# Design review: a strand-pairing minibinder against a TonB-dependent receptor domain

The target is a bacterial TonB-dependent receptor domain-containing protein, and the binder is a small single-chain minibinder.

Target sequence: MLDERALLTASLFRIEKANSFEDKSTVASLGKPTLTQDGEQIHQGLELGLTGKVTDNLTLMGGATFMDLSIEKATNQALEGKKPINAATKMAKLFAEYNIPMIQGLTLTGGIYYTGKRYGNSSNTDIMPSYTLYDAGLRYKTKLGNYPTSFNLTAQNLTDKVYWIHSNGLGDPRSVAFSMKMEF

Starting binder sequence: GYTLEFNFRPYYDKDNPSYEASAKKIDEDGPVPVISIESEPLDDGLILFKFTFEDGSVFTTKILIPDL

Predicted structure:
């Protein structure tokens, strides 16, 4: 079953997405903002994928997205042709799991996640820079007594990268978490 | 049978170090709620946790909080 070892995929897409806006001109007349569906975004591009076991001990999962995003209709016509806020047009990721052959039940995990630049405002004058995040982890499956037990230690944002996740917020700093699960 | 899960996440704020710890038990009838959580700092950087579940069972564990 050679196609189960590695699968490469490519997809073209085009999605029309309705914008929603608070209509601030109705706030004074109605006593609260009116949320309306006004405007239109076009999301089109290419999505590439990779998934599979490249060796008996190594599994890869990843992909890349290259897209064109634009505001096609907007209440404020000066925004037409601008990119929507908080939306990246280039993204790539690769995640790996490696079963360590010398230690039964031990799996090393790692991930690399790239996000391209985004715009922080509707006029596209405020740029949130691109960033790359690195994750790593260890998973250990064993039996304590006769009970299946798994341990999981993960670290996210290994380099403690400071980055914008949204136009009004920073992404999470480096985080470490531990879990243990037992089945009785 | 049942499953038991323990989760632990330290926070290394210089002014206010802290942690989150939780346990989850799921048996044949579904989740069994935790009714009490007790913790006790030990020497050598360990914390002892004791989780008591609604069915009367108890889960006790120790976790090391490394200095960073």
């Amino acid at each position: 079953m050679l196609d189960e070892r590695a699968l490469l995929t490519a997809s073209l897409f085009r999605i029309e997405k309705a914008n929603s806006f608070e209509d601030k001109s109705t706030v004074a007349s109605l006593g609260k903002p009116t949320l309306t569906q006004d405007g239109e975004q076009i999301h089109q591009g290419l999505e590439l994928g990779l998934t599979g076991k490249v060796t008996d001990n190594l599994t890869l999962m990843g992909g890349a997205t290259f897209m064109d995003l634009s505001i096609e209709k907007a209440t404020n016509q000066a925004l037409e042709g601008k990119k929507p806020i908080n939306a990246a047009t280039k993204m790539a990721k690769l995640f790996a799991e490696y079963n360590i052959p010398m230690i039964q039940g031990l799996t090393l995990t790692g991930g690399i996640y790239y996000t391209g630049k985004r715009y922080g405002n509707s006029s596209n004058t405020d740029i949130m820079p691109s960033y790359t995040l690195y994750d790593a982890g260890l998973r250990y499956k064993t039996k304590l007594g006769n009970y299946p037990t798994s341990f999981n230690l993960t670290a996210q944002n290994l380099t403690d990268k400071v980055y914008w996740i949204h136009s009004n917020g920073l992404g999470d700093p480096r985080s470490v978490a531990f879990s243990m699960k037992m089945e009785f | 049978g049942y499953t038991l899960e323990f989760n632990f996440r330290p926070y290394y704020d210089k002014d206010n170090p802290s942690y989150e710890a939780s346990a989850k038990k799921i048996d044949e009838d579904g989740p069994v709620p935790v009714i009490s959580i007790e913790s006790e700092p030990l020497d050598d950087g360990l914390i002892l946790f004791k989780f008591t579940f609604e069915d009367g069972s108890v889960f006790t564990t120790k976790i090391l909080i490394p200095d960073l």

Structures and outcomes here were all computed, not measured: they are plausible model predictions that no experiment has checked.

TonB-dependent receptors are outer-membrane proteins that bacteria use to take up scarce nutrients. The site was a target strand from S175 to F184, flanked by loop residues D160, D172, P173 and R174. Nonpolar V176, F178, M180, M182 and F184 alternated along it with residues such as S175, K181 and E183.

In the starting model, the binder's first strand ran alongside this target strand in the opposite direction. Backbone hydrogen bonds joined binder Y2, L4, F6 and F8 to target F184, M182, M180 and F178. Binder R9 hydrogen-bonded to target S175, while F59 and I63, on the binder's fifth strand, packed against M180 and F178. Each candidate below was compared with the parent, the best design so far.

## F8K, R9F and I63W

Following F8K, R9F and I63W, the target was predicted to be bound far worse than by the parent, which stayed unchanged. In the parent, F8 and I63 both packed on target F178, and R9 hydrogen-bonded to S175. The model gave no reliable placement for the edited binder, so its new contacts cannot be read. Lysine probably suited the greasy F178 surface poorly, but the three edits were not separated.

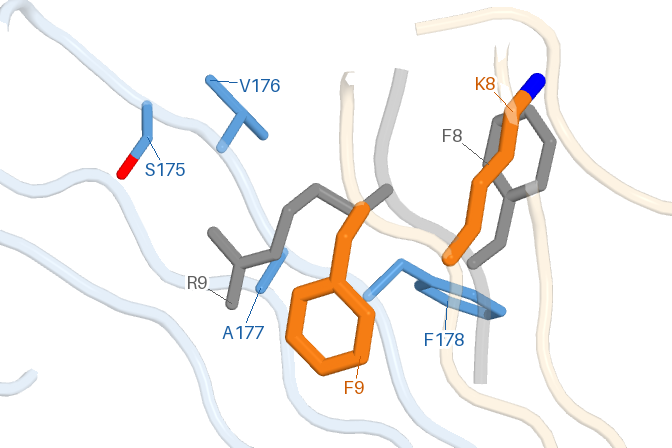
Close-up of F8K and R9F, with the old side chains in gray, the new ones in orange and target residues S175, V176, A177 and F178 in blue. Each close-up shows one of several predicted models, with close polar atoms joined by dashes; the text counts only contacts that most of the models share.

## T3E

The binding outlook for T3E was predicted to be strongly negative, and the parent was kept. Binder T3, near the start of the first strand, had packed on target K181 and E183. No dependable pose came back for the glutamate version. Repulsion between the new negative charge and E183 is a likely contributor, even though K181 offered an opposite charge nearby.

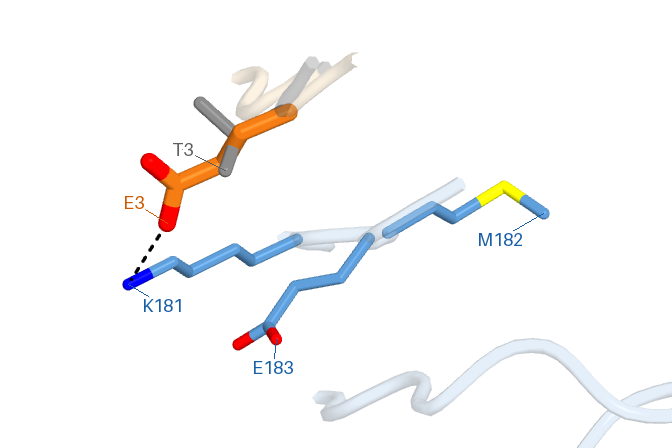
Close-up of T3E beside target residues K181, M182 and E183.

## E5K

Re: E5K on this binder, the prediction was tighter binding than the parent's, so K5 was carried forward. Position 5 packed on target K181 both before and after the edit. Elsewhere, R9 gained a hydrogen bond to Q156 and packing on S175 and A177, while F8 lost its packing on F178. Charge at position 5 does not explain the gain, since lysine faced another lysine; the added R9 contacts may have helped.

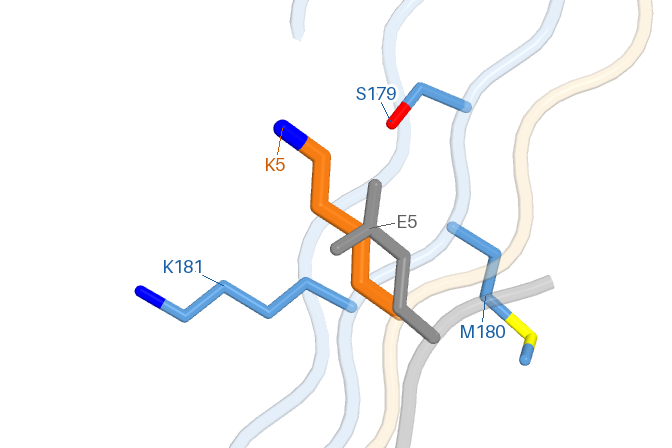
Close-up of E5K beside target residues S179, M180 and K181.

## L64F

Following L64F, the target was predicted to be bound far worse than by the parent, so L64 was retained. This loop residue had no steady contact with the target in either version. The losses lay elsewhere: R9's hydrogen bond to Q156, P10's backbone hydrogen bond with V176, and Y11's packing on D172. The bulkier aromatic ring may have disturbed the binder itself, though the contacts do not show how.

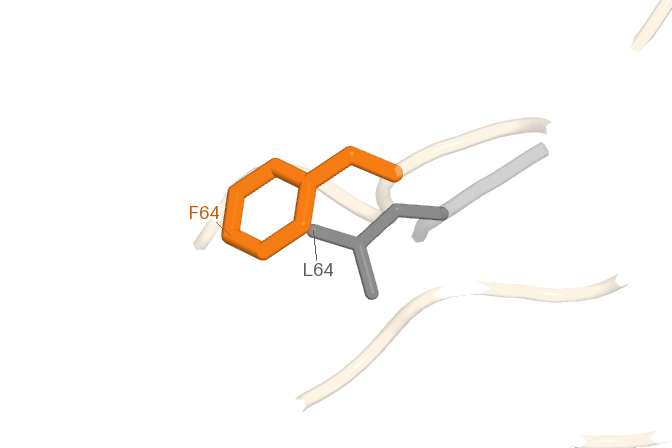
Close-up of L64F, with no target residue close enough to be drawn.

## P31E

The binding outlook for P31E was predicted to be strongly negative, and P31 stayed. It too was a loop residue without steady target contact, before or after. R9 nevertheless lost its hydrogen bond to Q156 and its packing on S175, and P10 lost its backbone hydrogen bond with V176. The contacts do not reveal how a change at this loop led to those losses.

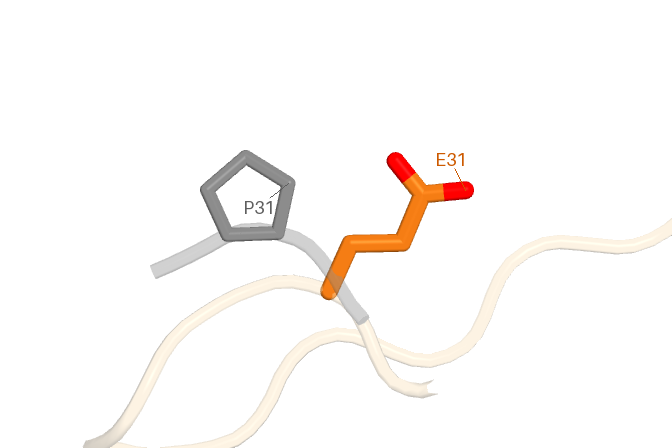
Close-up of P31E, with no target residue close enough to be drawn.

## L4F, Y12E and L68F

Re: L4F, Y12E and L68F on this binder, the prediction was much looser binding, and none was adopted. In the parent, L4 paired with M182 through its backbone and packed on F184. Y12 paired with R174 in the same way and packed on R174, S175 and V176, while L68 only grazed R174 and V176. The edited pose was too uncertain to read. Replacing aromatic Y12 with a charged residue may have cost packing, but the blame cannot be assigned to one edit.

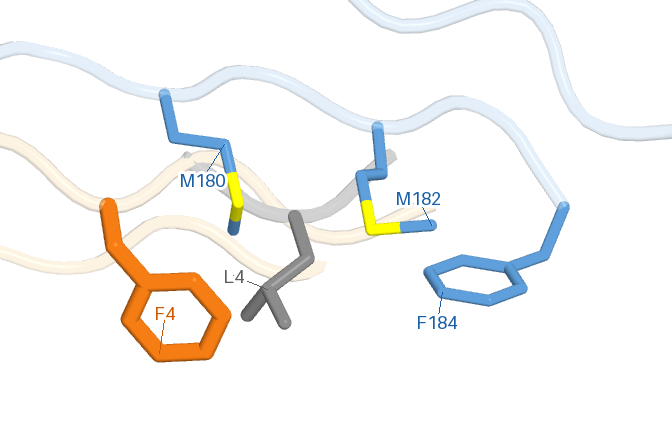
Close-up of L4F, laid onto the earlier design's pose, beside target residues M180, M182 and F184.

## Y2L, D13E and L68I

Following Y2L, D13E and L68I, the target was predicted to be bound far worse than by the parent, which remained in place. Y2 had held F184 through a backbone hydrogen bond and side-chain packing, D13 had packed on P173, and L68 had made only slight contact with R174 and V176. The new arrangement could not be modelled with confidence. Losing the tyrosine ring beside F184 may have hurt, but the combination leaves that unproven.

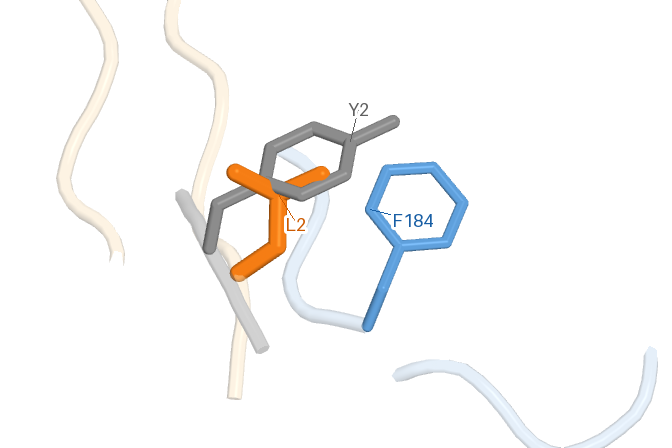
Close-up of Y2L beside target residue F184.

## T3Y, P10Y and D13M

The binding outlook for T3Y, P10Y and D13M was predicted to be strongly negative, so the parent was unchanged. T3 had packed on K181, P10 had made a backbone hydrogen bond with V176, and D13 had packed on P173. None of these could be traced reliably in the edited model. Two added tyrosines and a methionine increased bulk at three places, which may have been hard to fit; no single edit can be held responsible.

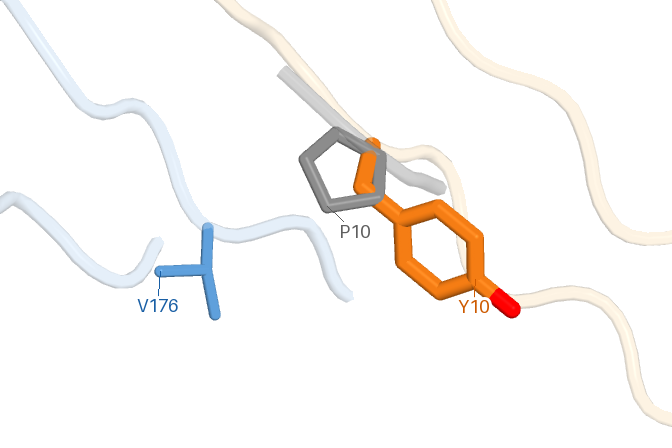
Close-up of P10Y, laid onto the earlier design's pose, beside target residue V176.

## P10K

Re: P10K on this binder, the prediction was tighter binding than the parent's, and K10 was carried forward. The residue sat toward the end of the first strand, and its backbone hydrogen bond with target V176 was present before and after. The listed contacts therefore do not account for the gain. One possibility is that lysine, without proline's rigid ring, sat more comfortably in the strand.

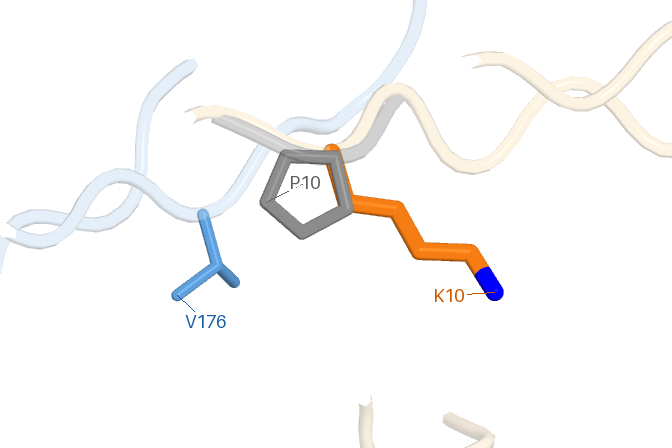
Close-up of P10K beside target residue V176.

## K5E, T61I and I65P

Following K5E, T61I and I65P, the target was predicted to be bound better than by the parent, and all three edits were carried forward, restoring the original E5. E5 touched M180 and K181 only lightly, whereas K5 had packed on K181. I61, on the fifth strand, gained a faint contact with M180; position 65 had no steady contact either way. T3 shifted its packing from K181 to E183, and P66 began packing on V176. The added nonpolar contact may have helped, but the edits' separate shares are unknown.

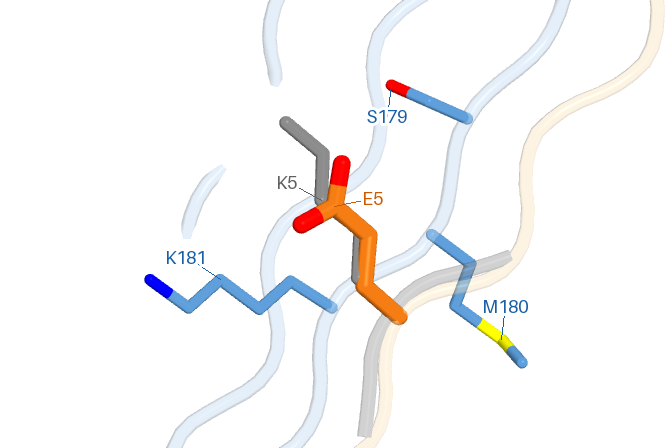
Close-up of K5E beside target residues S179, M180 and K181.

## F6M

The binding outlook for F6M was predicted to be neutral, and the parent kept F6. Methionine preserved both the packing on F178 and the backbone hydrogen bond with M180, although I63 lost its own packing on F178. Both side chains are large and nonpolar, which probably explains the near-equivalence.

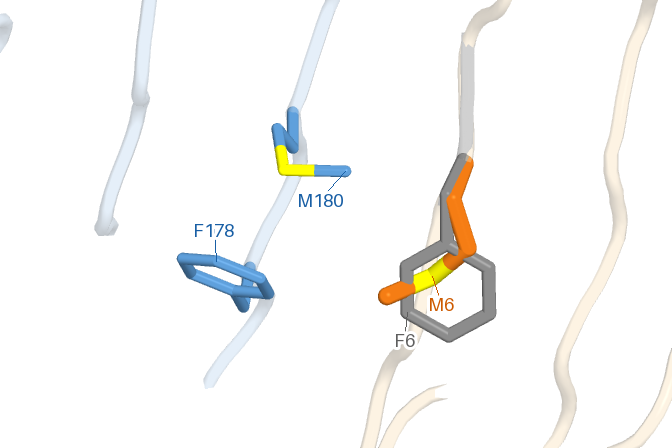
Close-up of F6M beside target residues F178 and M180.

## T3M

Re: T3M on this binder, the prediction was binding much like the parent's, so T3 was retained. Threonine had packed on E183; methionine packed on K181 instead. An uncharged side chain could apparently rest against either neighbor without a charge clash.

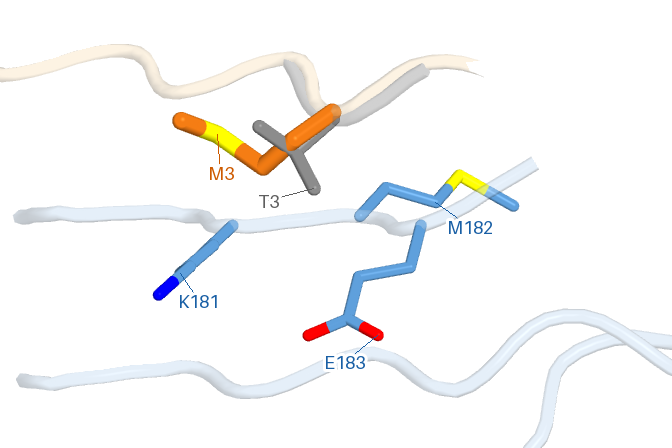
Close-up of T3M beside target residues K181, M182 and E183.

## E5D

Following E5D, the target was predicted to be bound about as well as by the parent, which kept E5. Both acids made only light contact with M180 and K181. They carry the same negative charge and differ slightly in length, so a small effect is unsurprising.

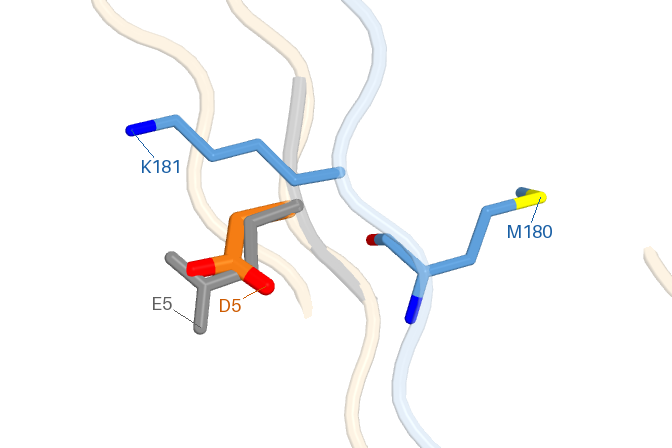
Close-up of E5D beside target residues M180 and K181.

## F8W

The binding outlook for F8W was predicted to be neutral, and F8 stayed in the parent. The backbone hydrogen bond with F178 survived. The tryptophan side chain added packing on V176, while P66 lost its packing on that same residue. That exchange may explain why the larger aromatic ring brought no clear benefit.

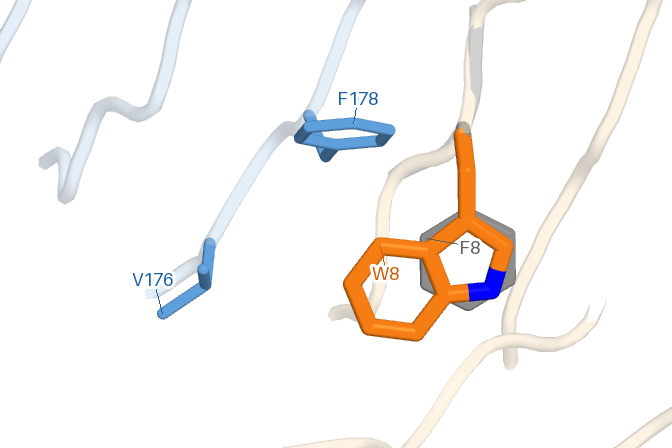
Close-up of F8W beside target residues V176 and F178.

## I61L

Re: I61L on this binder, the prediction was binding much like the parent's, and I61 was kept. Either residue made only a glancing contact with M180, while T3 gained packing on K181. Isoleucine and leucine are similar in size and both nonpolar, consistent with the small effect.

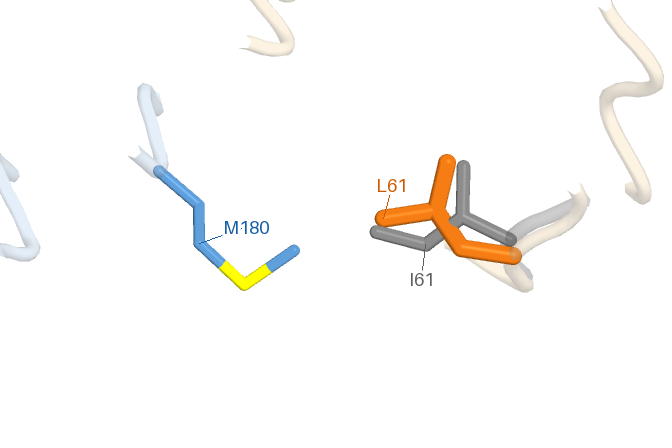
Close-up of I61L beside target residue M180.

## R9W, K10I and Y12E

Following R9W, K10I and Y12E, the target was predicted to be bound far worse than by the parent, and none was adopted. W9 kept packing on A177 but lost R9's hydrogen bonds to Q156 and S175 and its packing on S175. I10 kept the backbone hydrogen bond with V176. E12 lost Y12's backbone hydrogen bond with R174 and its packing on R174, S175 and V176, and lay near like-charged D160. Y11 also lost packing on P173 and F59 on M180, though L4 gained packing on F184. Lost polar contacts and charge repulsion are plausible causes, not separable here.

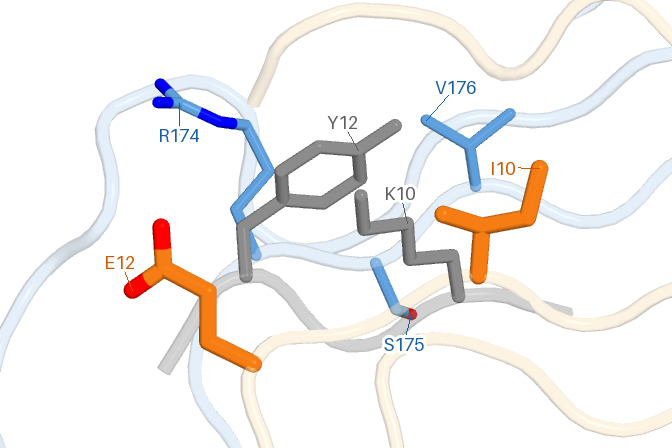
Close-up of Y12E and K10I beside target residues R174, S175 and V176.

## I63L

The binding outlook for I63L was predicted to be neutral, and I63 remained. On the fifth strand, both side chains packed on F178. Their similar size and nonpolar character probably made them interchangeable.

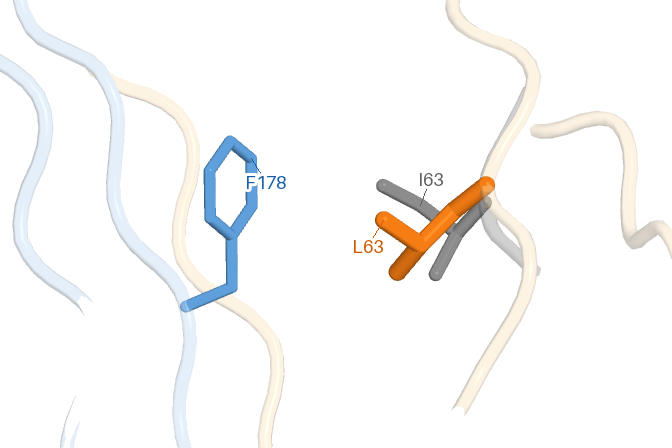
Close-up of I63L beside target residue F178.

## Y12D

Re: Y12D on this binder, the prediction was looser binding than the parent's, so Y12 was kept. D12 retained the backbone hydrogen bond and packing with R174 and added a salt bridge to it, but lost packing on S175 and V176 and sat near like-charged D160. F6 and I63 lost packing on F178, and F59 on M180. T3, L4 and D13 gained packing on K181, F184 and P173. The salt bridge probably did not repay the lost nonpolar packing and the repulsion from D160.

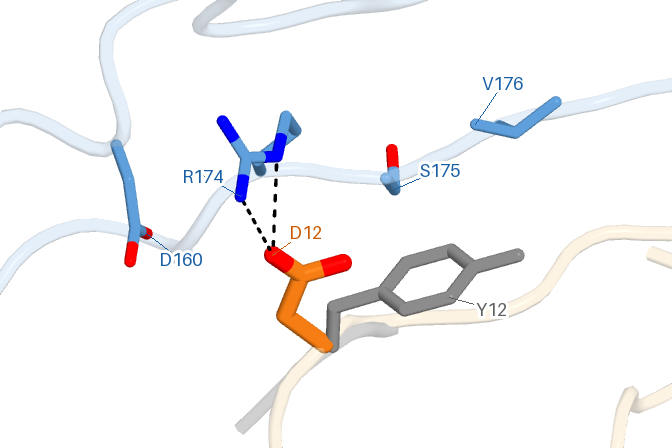
Close-up of Y12D beside target residues D160, R174, S175 and V176.

## The resulting design

The best design was the parent carrying P10K, T61I and I65P, with E5 back in its original form. It was predicted to bind far better than the starting design, with a confidently modelled interface.

Final binder sequence: GYTLEFNFRKYYDKDNPSYEASAKKIDEDGPVPVISIESEPLDDGLILFKFTFEDGSVFTIKILPPDL

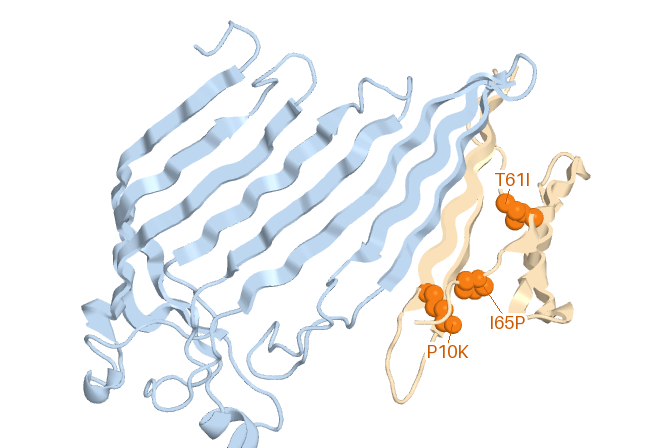
The whole final complex, with the target in pale blue, the binder in pale orange and the side chains that differ from the start as orange spheres.

## What this target wants from a binder

The predictions favor a binder strand paired along target residues V176 to F184, with nonpolar side chains over F178 and M180. Binder position 6 accepted phenylalanine or methionine, position 8 phenylalanine or tryptophan, and positions 61 and 63 isoleucine or leucine. Lysine at position 8 appeared only in a failed combination, so its own cost is uncertain.

At position 3, a small or flexible uncharged residue is the safer choice beside K181 and E183: threonine and methionine were predicted equivalent, glutamate much worse. Position 5 should not be judged by charge alone, because both acids and lysine appeared in favorable designs.

Near the loops, the predictions favor arginine at position 9, reaching Q156 and S175, and tyrosine at position 12, packing on R174, S175 and V176. Aspartate at 12 was predicted worse on its own, and glutamate appeared only in failed groups, so acids near D160 are best avoided. Lysine at position 10 was favored over proline, for reasons the contacts leave open.

Finally, residues away from the target deserve care: L64F and P31E were each predicted to be strongly harmful without touching it. Y2, L4 and D13 were altered only within failed combinations, so keeping them is cautious advice rather than an isolated lesson.